# Nanobody variants against the HopJ type III effector protein

The nanobody covered a largely helical surface of the HopJ type III effector protein. On the target, V87, L88, I103 and L104 formed a hydrophobic patch, with E72 and L73 at one side and a loop running through P91, A92 and G93 at another.

Target sequence: MTLNKLTTITNLITQLRSTPDNIEFASVMQVISQFYTYTPTTFSNGLLLNAAGSNEGSCKIFYFAQLHELTELETLNLFGNFYRNDVLENPAGTDHGNIRNFILTGWSGVKFDGLALIRLS

Starting nanobody: QVQLVESGGGLVQPGGSLRLSCAASGFTFSKAWMNWYRQVPGQGLEWVTSILRSGLAVYADSVKGRFTVSRDNPKSTVSLQMNSLKPEDTGVYYCMARTGTDPKDFHWGQGTQVTVSS

Predicted structure:
């Protein structure tokens, strides 16, 4: 699957639900940047507090996934190989704290202090 | 106090099967990220498989298609069905529970020996 086939939000979510293993983090970042204005926003994820401007990929993905009411598994797959390889194949790892926290506490642990994404036009 | 107790190890011929079990206590089992590791003689710990609180199972390439992990939340147990065993599967198998993101939240059992030999 090429980057150009993930140029719309609908195409991304359809792909996420049918062939999630093909989702790449860079493609997700590109779709978000194309369709939303991003504002750095403080958010919590379980016990992990993310100050505005830190962990911006996680901020964007969690807010995007919340807007589109994605499941926890769908949300995790938006992280691409950071989730599928770095985290899942290394359960004792300490990297990617936001992915690892979300695996443990899911949506009940996520709270935003403001609007991280606003839809463009 | 967290406890993980592995059982079901033993001696088996190549091509045979074993089923390992890990009994857990002292934490909320249904929310834990459960894992199997093995210590192969002369090597470090090797990740074998995991099962997330959702029930999603993930396998190392070396065991994919031969091993099946499952969890029974009411009984606080995780199981590892090992089929088509090979001599290179010989080792001490450890159950590990991850209950948070810090190293202090990793909990290890004492292991059960699996020996694959004719």
């Amino acid at each position: 699957m090429t980057l150009n086939k993930l140029t719309t939000i609908t195409n991304l979510i359809t792909q996420l639900r049918s062939t999630p293993d093909n989702i790449e983090f860079a493609s997700v970042m590109q779709v978000i940047s194309q369709f939303y204005t991003y504002t750095p926003t403080t958010f919590s994820n379980g016990l992990l507090l993310n100050a505005a401007g830190s962990n911006e990929g996680s901020c964007k993905i969690f807010y995007f996934a919340q807007l589109h009411e994605l499941t926890e598994l769908e949300t995790l797959n938006l992280f691409g190989n950071f989730y599928r390889n770095d985290v899942l194949e290394n359960p004792a790892g300490t990297d990617h704290g936001n992915i690892r926290n979300f695996i443990l506490t899911g949506w009940s642990g996520v709270k935003f202090d403001g609007l991280a994404l606003i839809r463009l036009s | 106090q967290v406890q993980l107790v592995e059982s079901g190890g033993g001696l088996v011929q190549p091509g045979g099967s074993l089923r390992l079990s890990c009994a857990a206590s002292g934490f909320t089992f249904s929310k834990a990220w459960m894992n199997w590791y093995r210590q192969v003689p002369g090597q470090g710990l090797e990740w074998v498989t995991s099962i997330l609180r959702s029930g999603l199972a993930v396998y190392a390439d070396s065991v994919k298609g031969r091993f099946t992990v499952s969890r029974d939340n009411p009984k606080s147990t995780v199981s590892l069905q090992m089929n088509s065993l090979k001599p290179e599967d010989t080792g001490v198998y450890y159950c590990m529970a991850r209950t948070g993101t810090d190293p202090k939240d990793f909990h290890w059992g004492q292991g059960t020996q699996v020996t694959v030999s004719s």

Residues are numbered sequentially along each chain, without an antibody numbering scheme, and all mutations were in the nanobody. The structures and binding outcomes were computational predictions, and none was measured in an experiment.

## 1. L56F

L56, in CDR2, only grazed the target's L73 and Y83. The variant scored above the starting nanobody and became the working design. F56 packed against L73, so the larger ring probably bridged a gap that leucine had left.

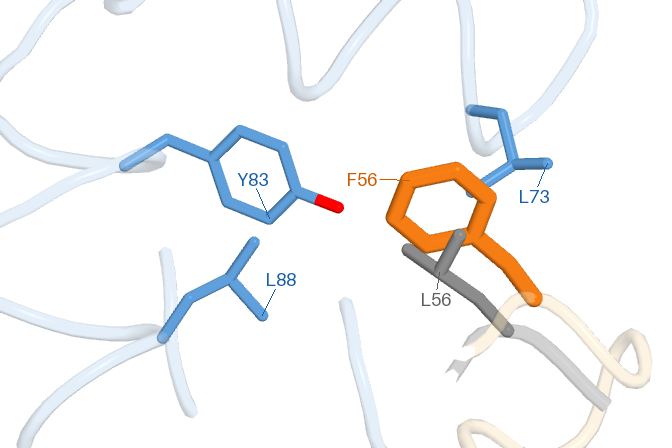
L56F beside target L73, Y83 and L88, with the old side chain in gray, the new one in orange and target residues in blue. Here and below, any dashes link polar atoms that lie close in one sampled model; only those that persist from model to model count as bonds in the text.

## 2. T101E

In CDR3, T101 rested against the target's N101. Glutamate left the predicted stability essentially unchanged and was not kept. It brushed target T94, G97, N101 and L104, apparently finding no partner for its charge.

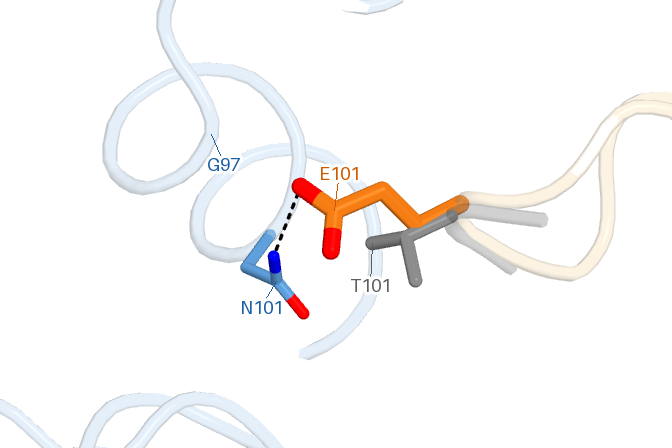
T101E with target G97 and N101.

## 3. R53N

R53, in CDR2, formed a salt bridge with the target's E72 and packed on its L104. Asparagine was predicted to destabilize the complex greatly and was dropped. No reliable pose emerged, but a short, neutral side chain could hardly have replaced arginine's reach and charge.

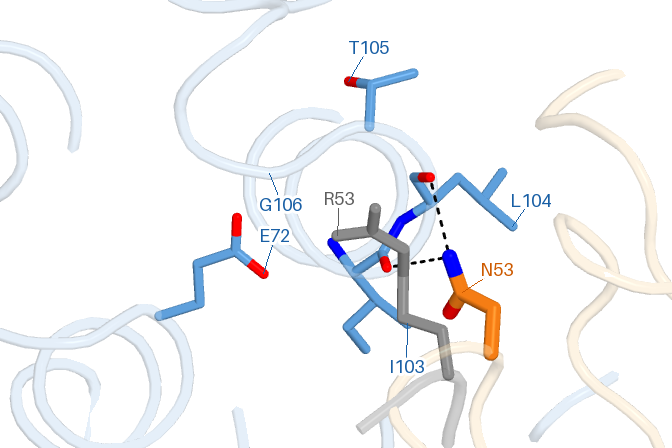
R53N with target E72, I103, L104, T105 and G106.

## 4. V58S

V58, also in CDR2, lay against the target's L88. This variant scored far below the working design and was discarded. The nanobody could not be placed with confidence, perhaps because a small polar side chain made a poor cover for the target leucine.

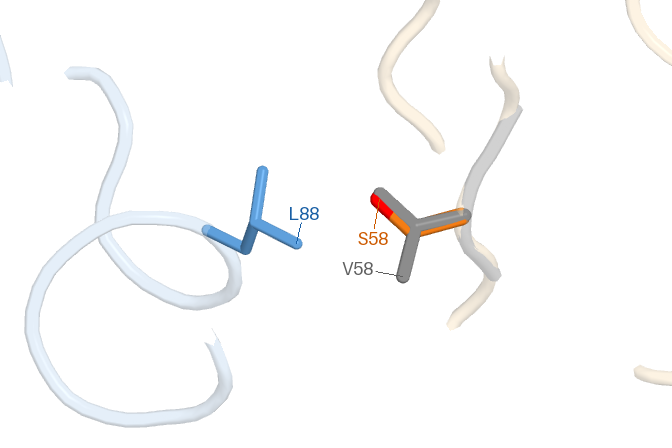
V58S laid onto the earlier pose, next to target L88.

## 5. S50R

S50, at the start of CDR2, made only light contact with target L88 and P91. Arginine brought a large predicted destabilization, so serine stayed. The binding geometry was uncertain, though a long, charged residue may simply have lacked room against this nonpolar surface.

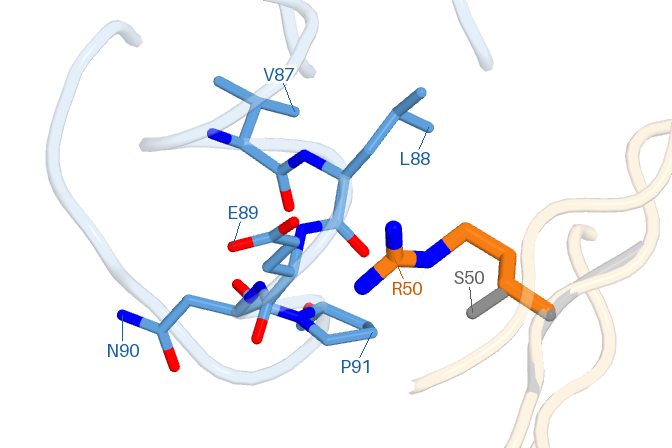
S50R laid onto the earlier pose, near target V87, L88, E89, N90 and P91.

## 6. L52V

The CDR2 residue L52 packed on the target's L88. With valine the design scored far lower, and the mutation was rejected. V52 packed on target I103, while the nanobody's W33, S50 and F56 picked up contacts with L88. Shortening the side chain seemed to rearrange the patch, although these contacts did not explain so large a loss.

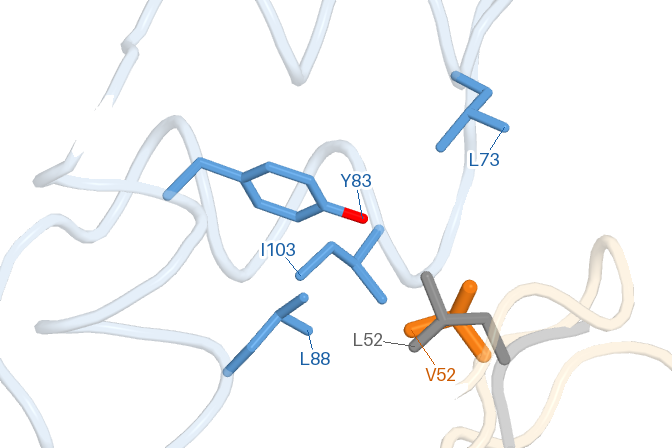
L52V among target L73, Y83, L88 and I103.

## 7. T101I

This mutation replaced the CDR3 threonine that leaned on the target's N101. It was predicted to stabilize the complex and joined L56F in the working design. I101 kept that contact and also reached target L48. The added nonpolar packing, which glutamate had not supplied, was the likely benefit.

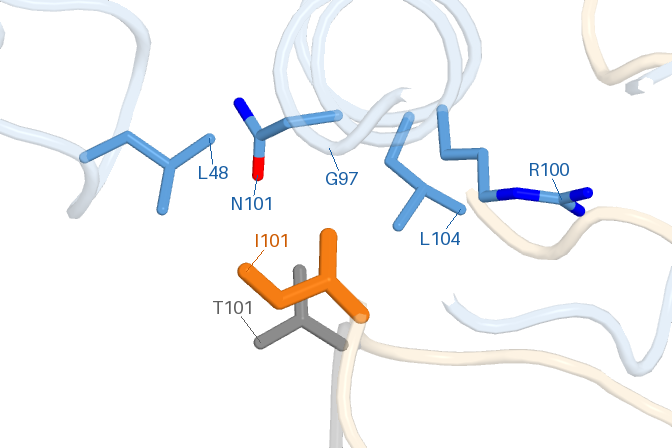
T101I with target L48, G97, R100, N101 and L104.

## 8. R98L

R98, in CDR3, hydrogen-bonded to the backbone of target P91 and G93, while sitting near the like charge of target R100. Leucine scored far below the working design and was set aside. With no dependable pose, the effect of removing arginine could not be separated from a poor fit of leucine itself.

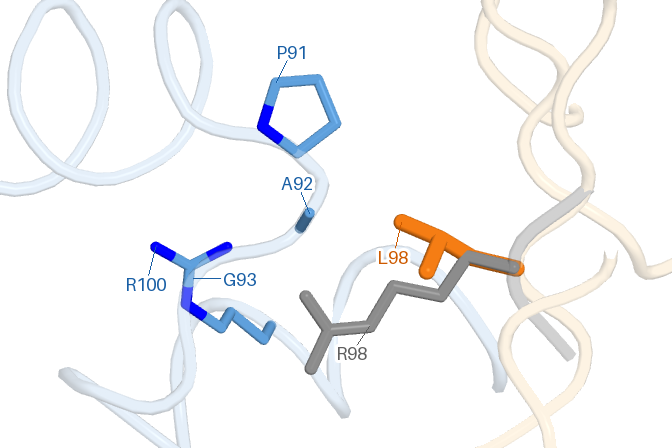
R98L laid onto the earlier pose, near target P91, A92, G93 and R100.

## 9. S54T

S54, in CDR2, just reached the target's L73. Threonine scored about level with it and was not adopted. T54 skimmed target E72 and L73, suggesting that the extra methyl group buried little surface.

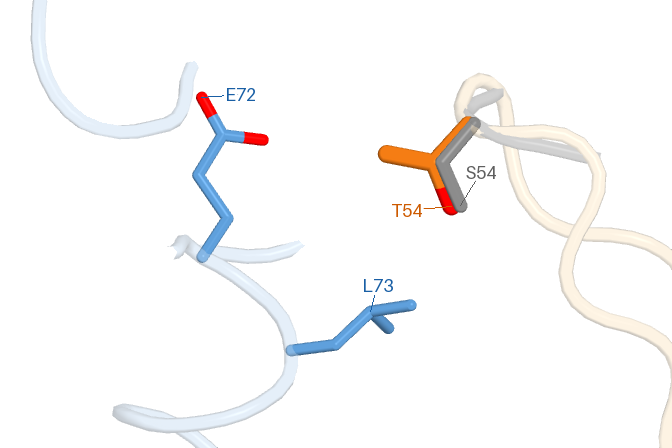
S54T beside target E72 and L73.

## 10. M96L

M96, at the base of CDR3, packed on both P91 and A92 of the target loop. The mutation was predicted to destabilize the complex, and methionine was retained. L96 packed only on A92, probably because its branched side chain could not extend to the proline.

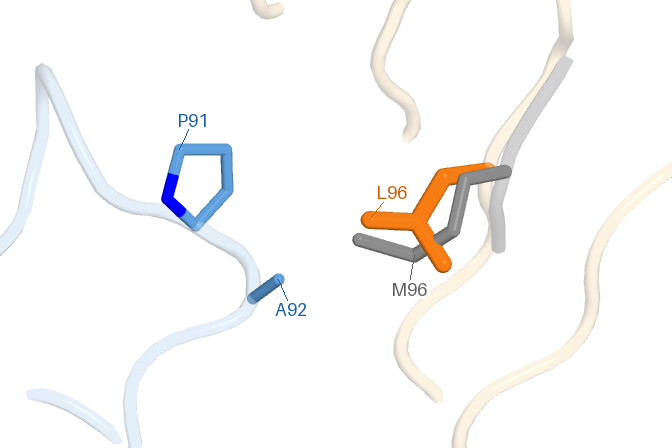
M96L against target P91 and A92.

## 11. T99I

In CDR3, T99 had a glancing contact with the target's L104. Isoleucine made no appreciable difference to the prediction and was left out. It remained just as marginal to L104, although the neighbouring R98 now packed on target R100. The extra hydrophobic bulk seemed to have little to rest on.

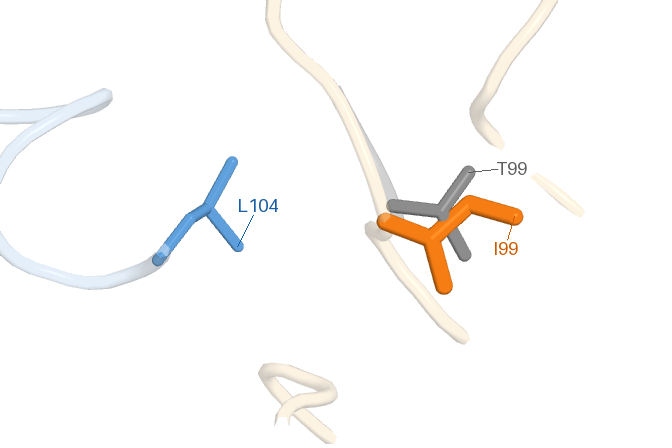
T99I near target L104.

## 12. V58L/F106K

V58 in CDR2 covered the target's L88, and F106 in CDR3 packed on its A92. The pair scored far below the working design, and neither was kept. L58 still met L88, while K106 packed on A92 and hydrogen-bonded to its backbone. The nanobody's R98 also bonded to that backbone, and W33 traded target R100 for L88. Crowding at position 58 or a partly buried lysine could have been responsible, but the contacts did not identify a cause.

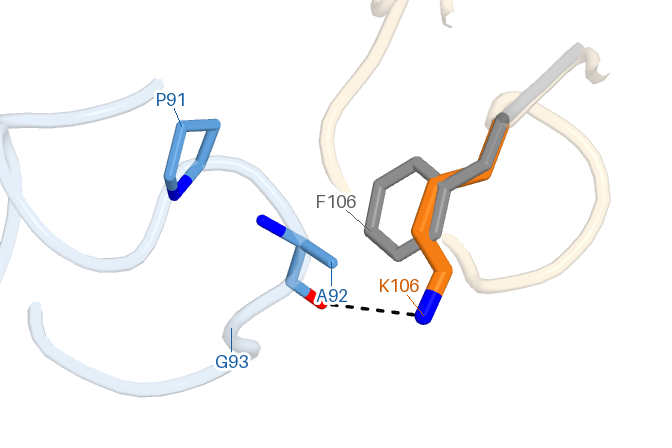
F106K, one of the paired mutations, with target P91, A92 and G93.

## 13. R53Y

Besides its salt bridge to target E72 and packing on L104, R53 in CDR2 hydrogen-bonded to the backbone of target I103 and L104. Tyrosine was predicted to destabilize the complex severely and was not carried forward. Y53 hydrogen-bonded to E72 and packed on I103, but lost the charge pairing and backbone bonds. Together with R53N, this suggested that a neutral polar group was not enough here.

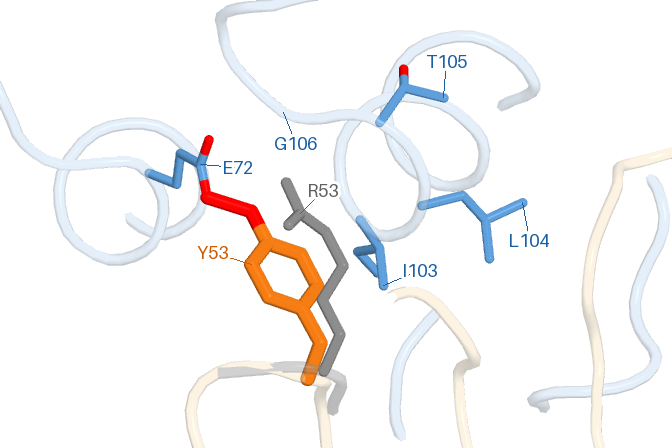
R53Y with target E72, I103, L104, T105 and G106.

## 14. F56L/R98M

This variant reverted F56, which packed on target L73, and replaced R98, which bonded to the target's P91 and G93 backbone near R100. It scored far lower, leaving the working design as it was. No trustworthy pose was found. Undoing L56F probably contributed, so methionine's own effect remained unknown.

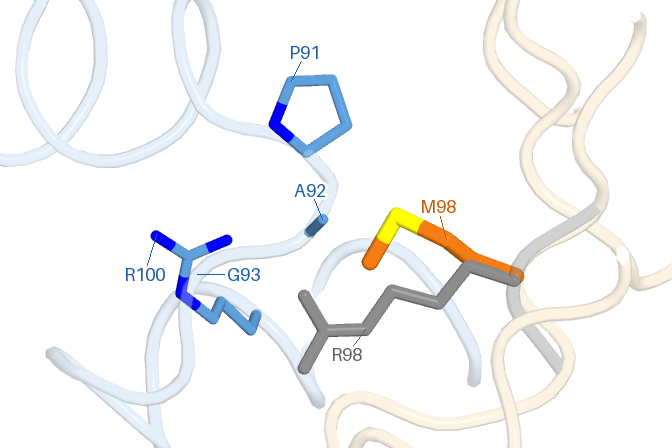
R98M laid onto the earlier pose, near target P91, A92, G93 and R100.

## 15. K31L/R98V

K31, in CDR1, only brushed the target's L104, while R98 held the target loop backbone close to the positively charged R100. Together the mutations were predicted to stabilize the complex, and both entered the working design. L31 still made only faint contact with L104, whereas V98 packed on target P91 and L104. The nanobody's W33 exchanged target R100 for L88.

Compact packing and relief of charge repulsion may have outweighed the lost hydrogen bonds. However, leucine and methionine had also removed that charge, so valine's shape or the accompanying K31L presumably mattered. Neither mutation was tested alone.

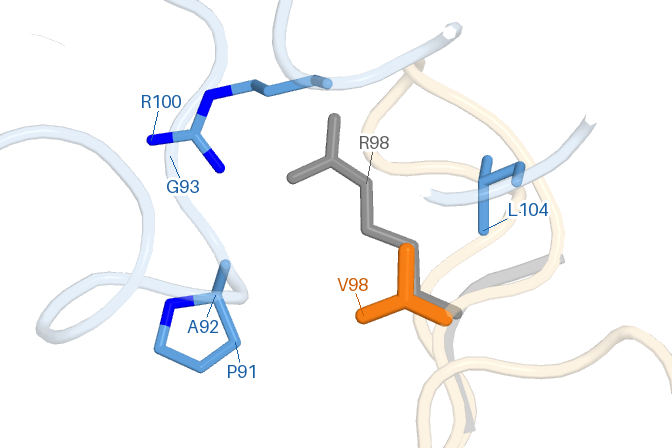
R98V, one of the paired mutations, with target P91, A92, G93, R100 and L104.

## 16. W33Y/G100Y

W33, in CDR1, spanned target V87, L88, P91 and I103, while G100, in CDR3, scarcely met target L104. The double mutant scored far below the working design and was discarded. Its pose could not be established. A smaller ring at 33 may have uncovered the patch, or replacing glycine may have strained CDR3.

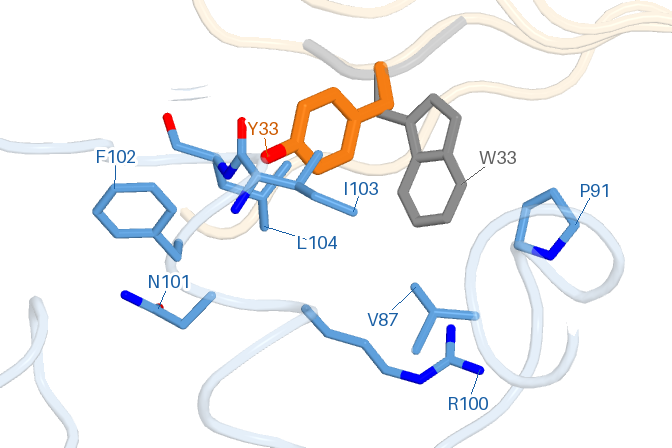
W33Y laid onto the earlier pose, with target V87, P91 and R100 through L104.

## What the target favors

The best design carried K31L/L56F/R98V/T101I. It scored far above the starting nanobody, with a confidently predicted interface.

Final nanobody: QVQLVESGGGLVQPGGSLRLSCAASGFTFSLAWMNWYRQVPGQGLEWVTSILRSGFAVYADSVKGRFTVSRDNPKSTVSLQMNSLKPEDTGVYYCMAVTGIDPKDFHWGQGTQVTVSS

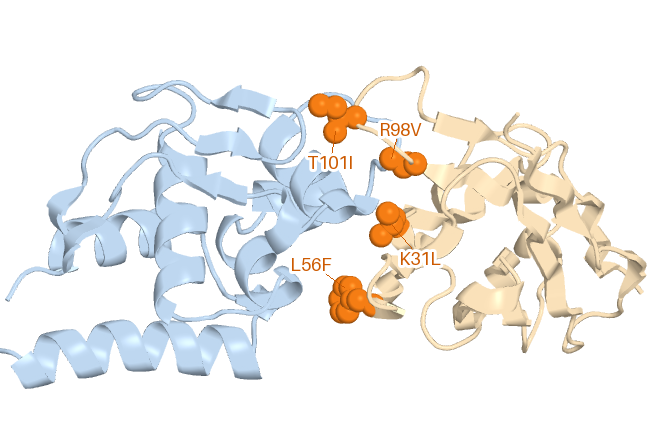
The final complex, with the target in pale blue, the nanobody in pale orange and the side chains that differ from the start as orange spheres.

The predictions favored close nonpolar packing plus a well-placed salt bridge. The nanobody's W33 covered the target's hydrophobic patch, with V58 on L88, while N35, Y37, W47, M96 and F106 surrounded the target's P91 and A92. Position 53 favored arginine, which paired with target E72 and bonded to the I103 backbone. An aromatic ring at 56 reached target L73, and isoleucine at 101 reached target L48. Valine at 98 fitted against target P91 and L104, though it was favored only in combination with L31.

The predictions argued against neutral replacements at 53, serine at 58, arginine at 50, valine at 52 and leucine at 96. Hydrophobicity alone was no guide, since leucine at 98 fared poorly and extra bulk at the peripheral positions 54 and 99 changed little. Added side-chain bulk appeared most useful where it reached a nonpolar target residue and packed against it.